Fitting a minibinder to LigA

Near the start of the LigA chain sits a tyrosine that offers a binder both a surface to rest against and a backbone group to hydrogen-bond with. Around it, this protein from Nocardioidaceae presents a mostly helical site of mixed nonpolar and charged side chains.

The target sequence is: MATYAELLDVYLREPSPESLRALREAILEAPNFRPDLEITELVAPMMSVGDYAGAVSAVHALMPGAIFSPSAHAALADAQRGLGNVEQAQRESILAQAALDSIISTGEGTESEPWSVLRTSDAYDVVLASGKTPRSQVAVGKLDRIVCTDSTVWFFDISNDFART

The starting minibinder, 66 residues long, is: DEEFLVDLIYYFNLDPNDPEELKKMVKRAKKVAKKLGISEKEFAKKLEDPKKRKEMKELIKEYENE

Here is the predicted structure of the unmutated complex.
């Protein structure tokens, strides 16, 4: 049976709905997967005092459940830069972008074609990576609707139905 | 084994374009697996658990200080 890292590698080499679904199904079954994960809040105390090694350790303890979280890899990139590990930081930034791209690949961000995410923080990661500021979030049926300060409206599906089809 | 190498690259944050680093890490990981009496696949599965991953990393460090 393939490991989480092997499923991630397959997706990165051959991106497709099928390889993404296989990876996401495994992540959802990880014992340490958390739908309410807030990585930026978790590492903020360590980052604020320059404890970058502590931040790296904290994020690694969340793997494999967070293996394809944009926040996880962005936090690792920031912490590695703080440690002076420029090449490691760049590799983490590439993974963070790949995680964001995978979410974008699942739809159009509309009510009829929402972006599928594993957790609420992934949706916020997409909004923030797009250079937007969320203003409100409300549930609309099974979807989360996020309205941004520039009036952009995006829809996210956190039901995990994508991973089960 | 390509699968074993993928796990090592990911969990040890190895440079996939540095063949000497990869070769050294594979050699150390195989020695640890042999010492523990487990297969390379079993070693890769241990890396998936945070506590076991930490133990494997500590054991590999013992071979770095030869």

At the outset, the binder's first helix lays Glu3, Val6 and Asp7 against target Glu6, while binder Tyr10 reaches target Ala5, Leu8, Ile67 and His73. From the third helix, binder Glu48 meets that target tyrosine, Tyr4. Each trial mutates the parent sequence, meaning the best binder design so far. All structures and outcomes here are computed, and none is measured.

In trial 1, the Y11F variant is predicted to be a far weaker binder than the parent sequence. Tyr11, on the binder's first helix, only grazes target Ala5 and Pro64, yet removing its hydroxyl leaves no reliable docking position. Such light contacts do not explain the loss.

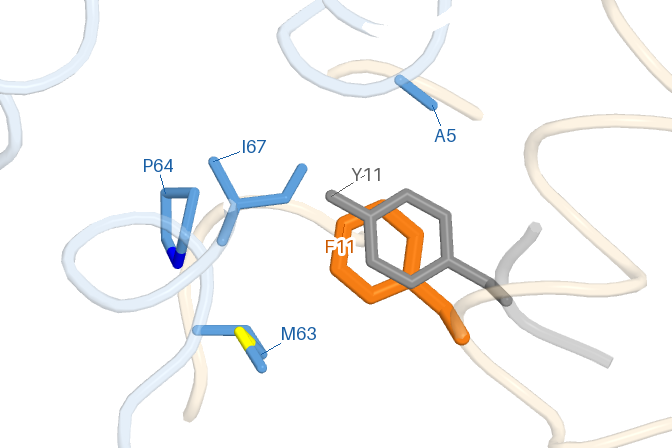
Y11F, with the old side chain in gray, the new one in orange, and target Ala5, Met63, Pro64 and Ile67 in blue. Throughout, dashed lines are the polar contacts of just the one model drawn; some don't hold up in repeat predictions, and the text doesn't count them.

With E48I, the binder is expected to bind less tightly. Binder Glu48 rests on target Thr3 and Tyr4 and hydrogen-bonds to the Tyr4 backbone. An isoleucine side chain cannot make that bond, which may be why the variant's placement becomes uncertain.

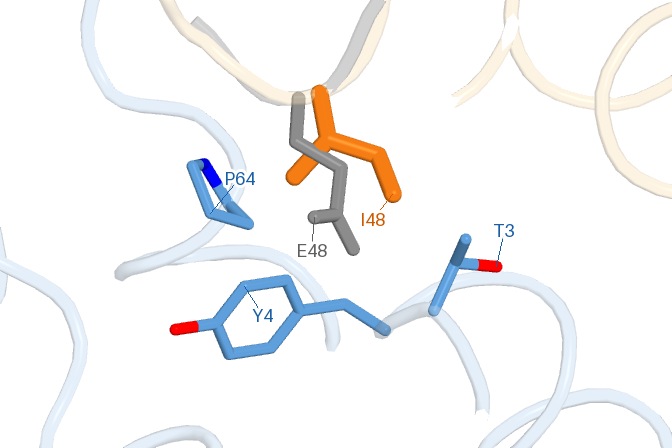
E48I laid onto the parent's pose, beside target Thr3, Tyr4 and Pro64.

The binder bearing Y10T is predicted to fall far short of the parent sequence. Binder Tyr10 spans target Ala5, Leu8, Ile67 and His73, a largely nonpolar patch suited to a broad ring. Threonine is probably too short to cover it, and no convincing complex emerges.

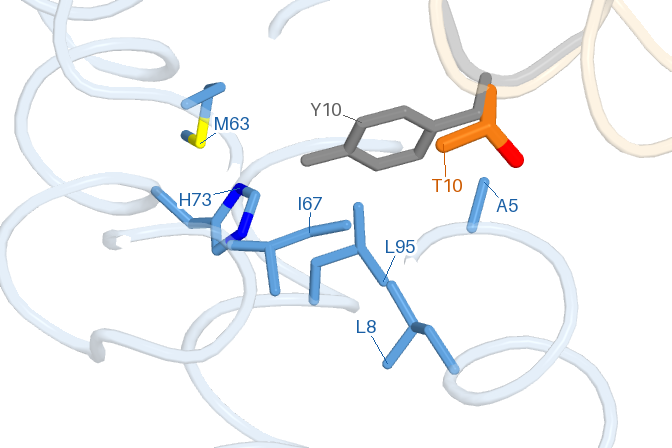
Y10T laid onto the parent's pose, among target Ala5, Leu8, Ile67 and His73.

In the K57S variant, the modelled interaction is weakened. Lys57, on the binder's fourth helix, just brushes target His60. Serine gives up both reach and positive charge, and the binder no longer docks clearly, though so faint a contact offers little explanation.

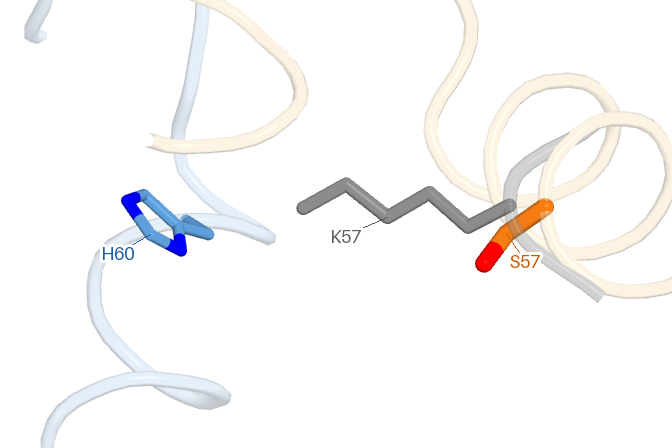
K57S beside target His60.

The E3A variant, set against the parent sequence, is a stronger predicted binder. Binder Glu3 presses its negative charge against target Glu6, whereas alanine only skims target Ala5 and Glu6, so relief of repulsion is a likely cause. The binder also shifts: its Tyr10 gains packing with target His60 and Met63 and a hydrogen bond to Glu92, while its Val6 leaves target Asp9 and its Asp7 leaves target Thr3. E3A is carried forward.

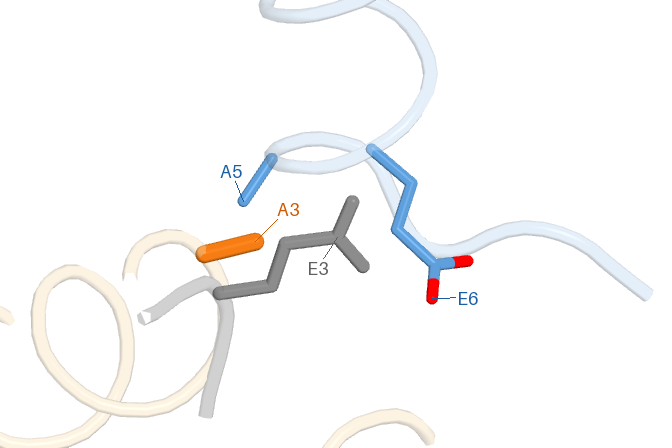
E3A near target Ala5 and Glu6, with the old binder laid onto the new pose.

With Y10F/N13Q/N17F, the binder is predicted to bind far less tightly. In the parent sequence, Tyr10 hydrogen-bonds to target Glu92, and the binder's loop residues Asn13 and Asn17 bond to target His60 and Asn85, respectively. The phenylalanines cannot make these side-chain bonds, and glutamine moves its amide farther out. The variant has no dependable pose, but no single mutation can be blamed.

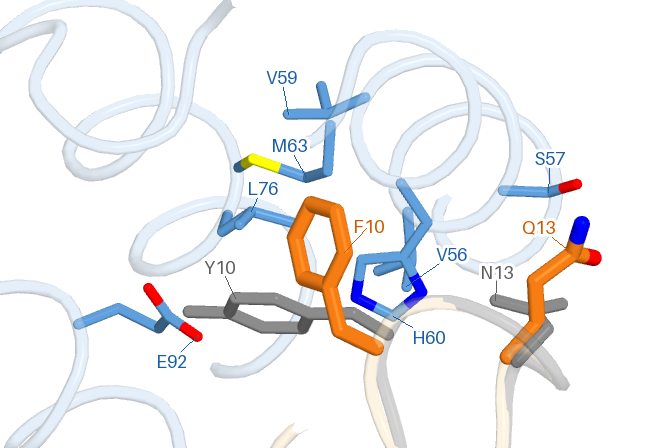
Y10F and N13Q laid onto the parent's pose, near target Ser57, His60, Met63 and Glu92.

The binder bearing V6F far outperforms the parent sequence in predicted binding. Val6, on the binder's first helix, has no lasting target contact at this stage, but phenylalanine reaches target Ala5, Leu8 and Ile67. Burying that nonpolar surface under a ring plausibly drives the gain. Binder Tyr10 also picks up target His73, although binder Glu2 comes near the like charge of target Asp9. V6F joins the parent sequence.

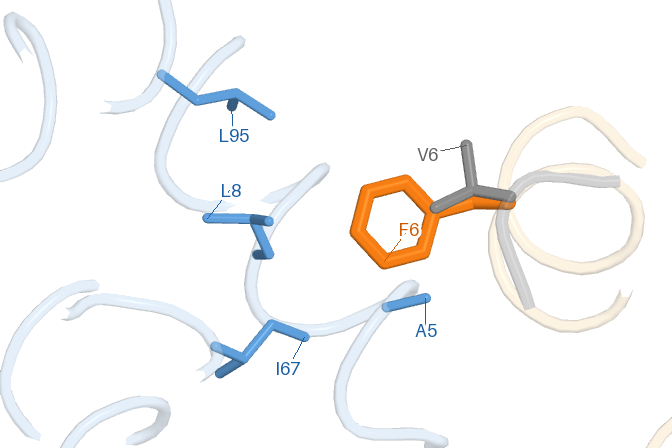
V6F among target Ala5, Leu8, Ile67 and Leu95.

In the Y11F variant of this new parent, the computed interaction is weakened. Either ring lies against target Met63, so the contact changes are elsewhere. Binder Tyr10, Asn13 and Lys45 lose their respective contacts with target His73, Ser57 and Ala2, while binder Glu48 gains a bond to the target's Ala5 backbone. The hydroxyl may help seat the binder indirectly.

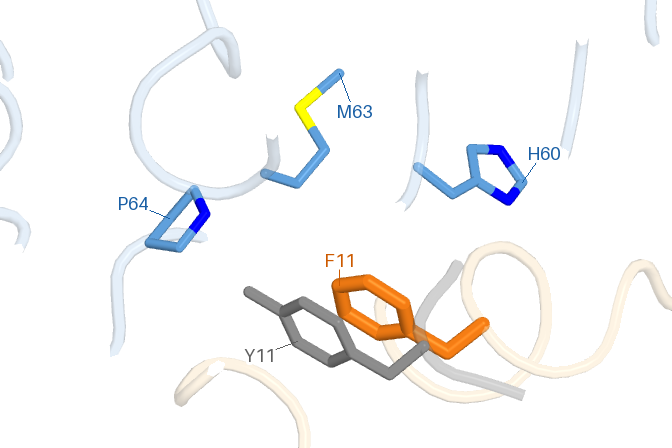
Y11F beside target His60, Met63 and Pro64.

The D15N variant is predicted to be an equivalent binder. Acid or amide, this binder loop residue scarcely reaches target Asn85, so its charge seems to matter little in this pose. Binder Pro50 loses contact with target Asn32 at no evident cost, and the parent sequence stays as it is.

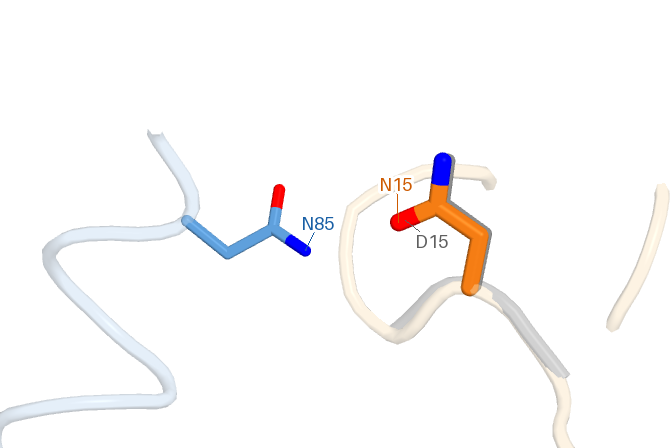
D15N beside target Asn85.

With E48K, the binder is expected to hold the target far less tightly. Binder Glu48 now nestles against target Thr3, Tyr4 and Pro64, still bonded to the Tyr4 backbone. The start of a helix exposes backbone NH groups that welcome a negative charge, so lysine is probably a poor match here. The variant finds no well-defined position.

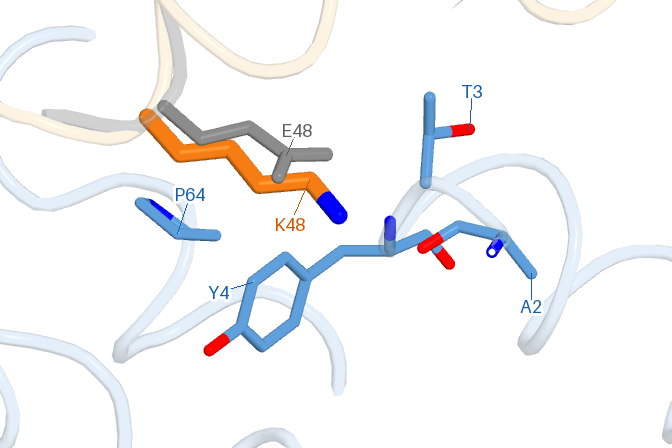
E48K laid onto the parent's pose, near target Ala2, Thr3, Tyr4 and Pro64.

The binder bearing F6E is predicted to underperform the parent sequence by a wide margin. Binder Phe6 covers target Ala5, Leu8 and Ile67, whose side chains offer a carboxylate nothing in return for the water it would shed. That mismatch could explain why the docking becomes unreliable.

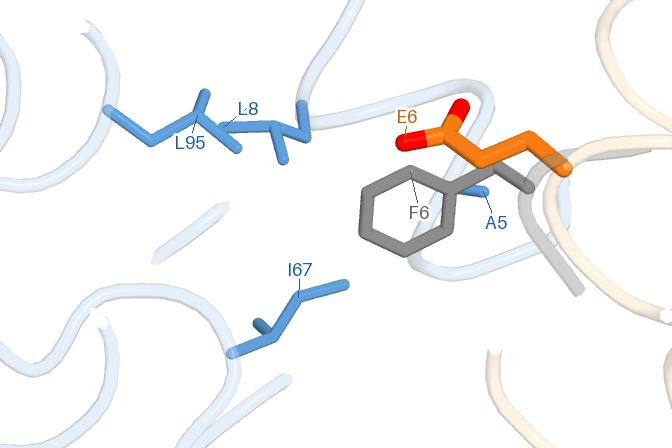
F6E laid onto the parent's pose, among target Ala5, Leu8, Ile67 and Leu95.

In the E2L variant, the modelled interaction is greatly weakened. Glu2, on the binder's first helix, lies near target Asp9, so removing its charge might seem helpful. Instead the binder cannot be placed with confidence, a result the contacts do not account for.

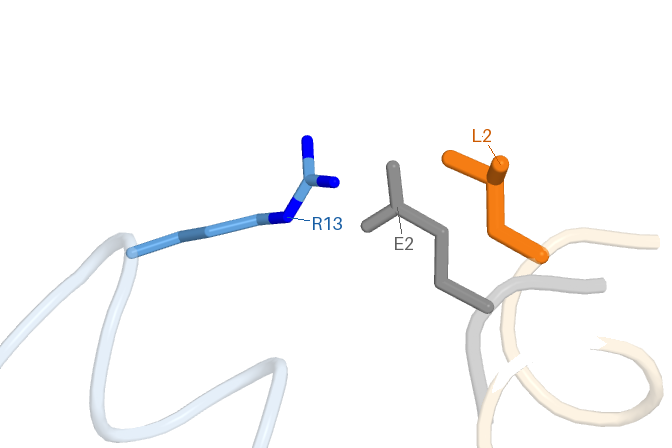
E2L shown with target Arg13.

The Y10N variant, compared with the parent sequence, is a far weaker predicted binder. Binder Tyr10 fits against target His60, Met63, His73 and Leu76 and hydrogen-bonds to Glu92. Asparagine touches and bonds to His60 alone, and binder Phe6 loses target Leu8. As with threonine, a small polar side chain seems unable to replace the ring.

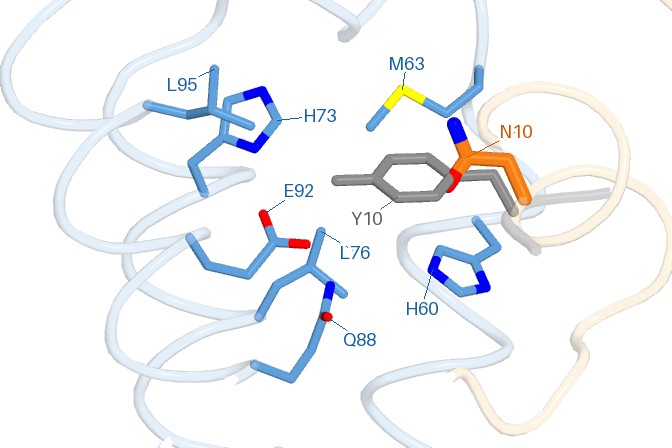
Y10N among target His60, Met63, His73, Leu76 and Glu92.

With A44F/K45I/R53F, the binder is computed to bind much less tightly. On its third helix, Ala44 grazes target Thr3, and Lys45 lies along target Met1 and Thr3 while bonding to the Ala2 backbone. On its fourth, Arg53 bonds to the backbone of target Met63. Nonpolar replacements forfeit these bonds and add bulk at position 44. No clear pose remains, and the mutations' separate effects are unknown.

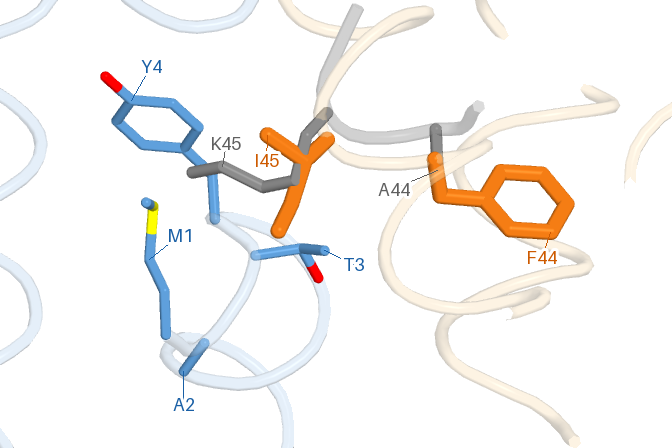
A44F and K45I beside target Met1, Ala2, Thr3 and Tyr4.

The binder bearing E48Q is predicted to do far worse than the parent sequence. Glutamine is about the size of binder Glu48 and could in principle still bond to the backbone of target Tyr4, yet the complex becomes uncertain. Together with isoleucine and lysine, this points to a need for the negative charge itself.

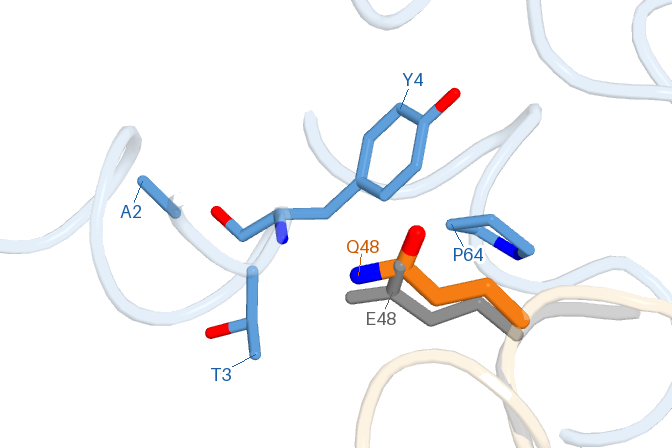
E48Q laid onto the parent's pose, near target Ala2, Thr3, Tyr4 and Pro64.

In the I9S variant, the predicted interaction is strengthened. Ile9, on the binder's first helix, hardly meets target His60, whereas serine hydrogen-bonds to target Arg91. The binder moves too: its Tyr10 settles against target Arg91 and Glu92, and its Asn13 bonds to target Gln80. These gains apparently outweigh binder Phe6 leaving target Ala5 and Ile67, and Tyr10 losing a backbone hydrogen bond with target His60. I9S is kept.

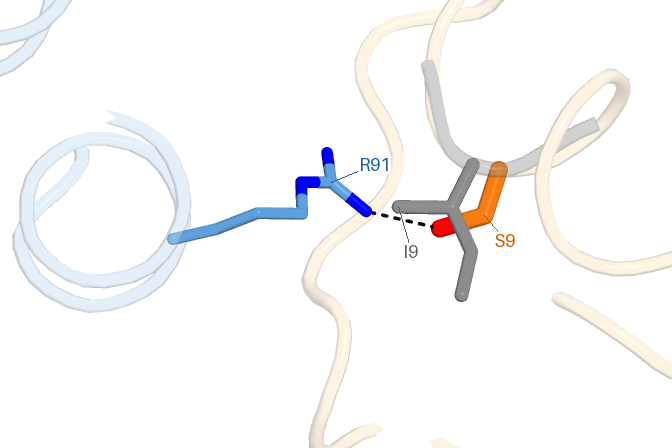
I9S beside target Arg91, with the old binder laid onto the new pose.

The D7T/D15N/P19K variant is expected to be a stronger binder than the parent sequence. Binder Asp15 now lies against target Glu87, and asparagine keeps that contact without the like charge. Binder position 7 only brushes target Ala5 either way, and position 19, on the second helix, has no persistent target contact. Binder Phe6 gains target Arg91 and Leu95, while binder Leu14 and Asn17 lose bonds to target Arg91 and Glu87. Less negative charge may suit this acidic target, but no mutation is isolated in this pose. All three are carried forward.

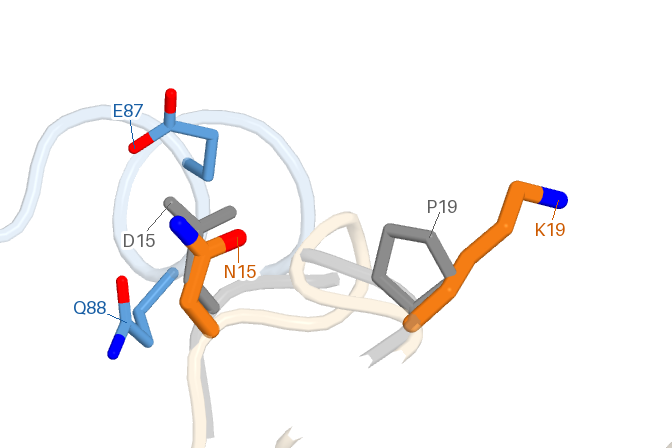
D15N and P19K shown with target Glu87 and Gln88.

With N13Q, the binder is predicted to bind about as tightly as before. Glutamine preserves this loop position's bonds to target Gln80 and Gln88 and also reaches Val56. Binder Tyr10 and Asn15 gain bonds to target His73 and Glu87, and binder Tyr11 replaces Tyr10 against target His60. The extra contacts bring no clear benefit, so Asn13 stays.

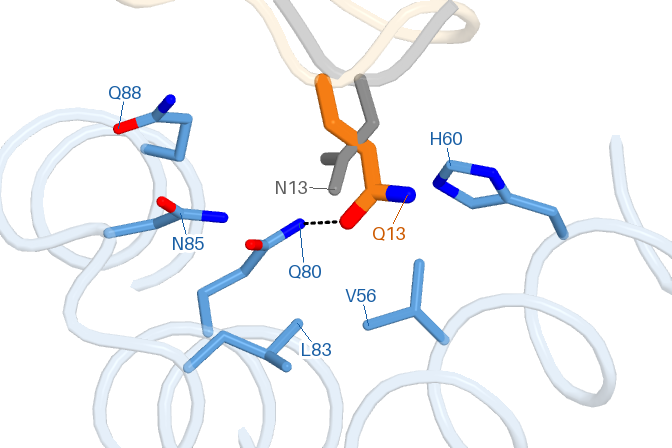
N13Q among target Val56, His60, Gln80 and Gln88.

The best design overall carries E3A/V6F/D7T/I9S/D15N/P19K. It has a confidently modelled interface and is predicted to bind far better than the starting design.

Its sequence is: DEAFLFTLSYYFNLNPNDKEELKKMVKRAKKVAKKLGISEKEFAKKLEDPKKRKEMKELIKEYENE

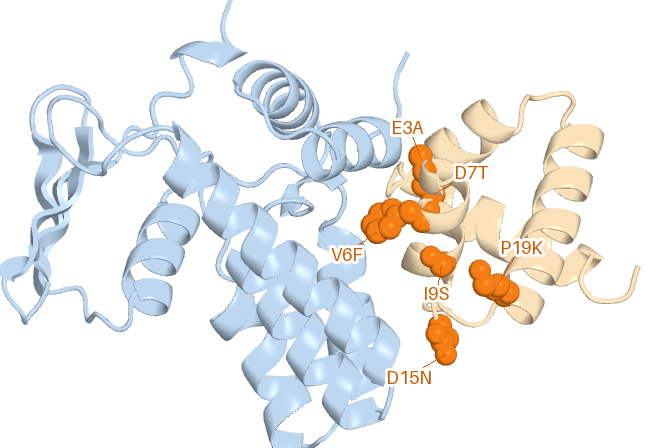
The final complex, with the target in pale blue, the binder in pale orange and the side chains that differ from the start as orange spheres.

The predictions favor a binder with aromatic rings along its first helix: phenylalanine at position 6 against target Leu8, Arg91 and Leu95, tyrosine at 10 against target His60, Arg91 and Glu92, and tyrosine at 11 on target Met63. Polar contacts surround them, with serine at 9 bonding to target Arg91, an amide at 13 bonding to target Gln80, and glutamate at 48 meeting the backbone of target Tyr4 and Ala5. Binder Lys45 and Arg53 look worth keeping, though they are changed only as part of a group, as do Glu2 and Lys57, for reasons the contacts leave unclear.

The predictions argue against an acid at binder position 3 facing target Glu6, and more tentatively against one at 15 once it faces target Glu87. They also disfavor an acid at 6, a small polar side chain at 10, removing the hydroxyl at 11, and giving up the negative charge at 48.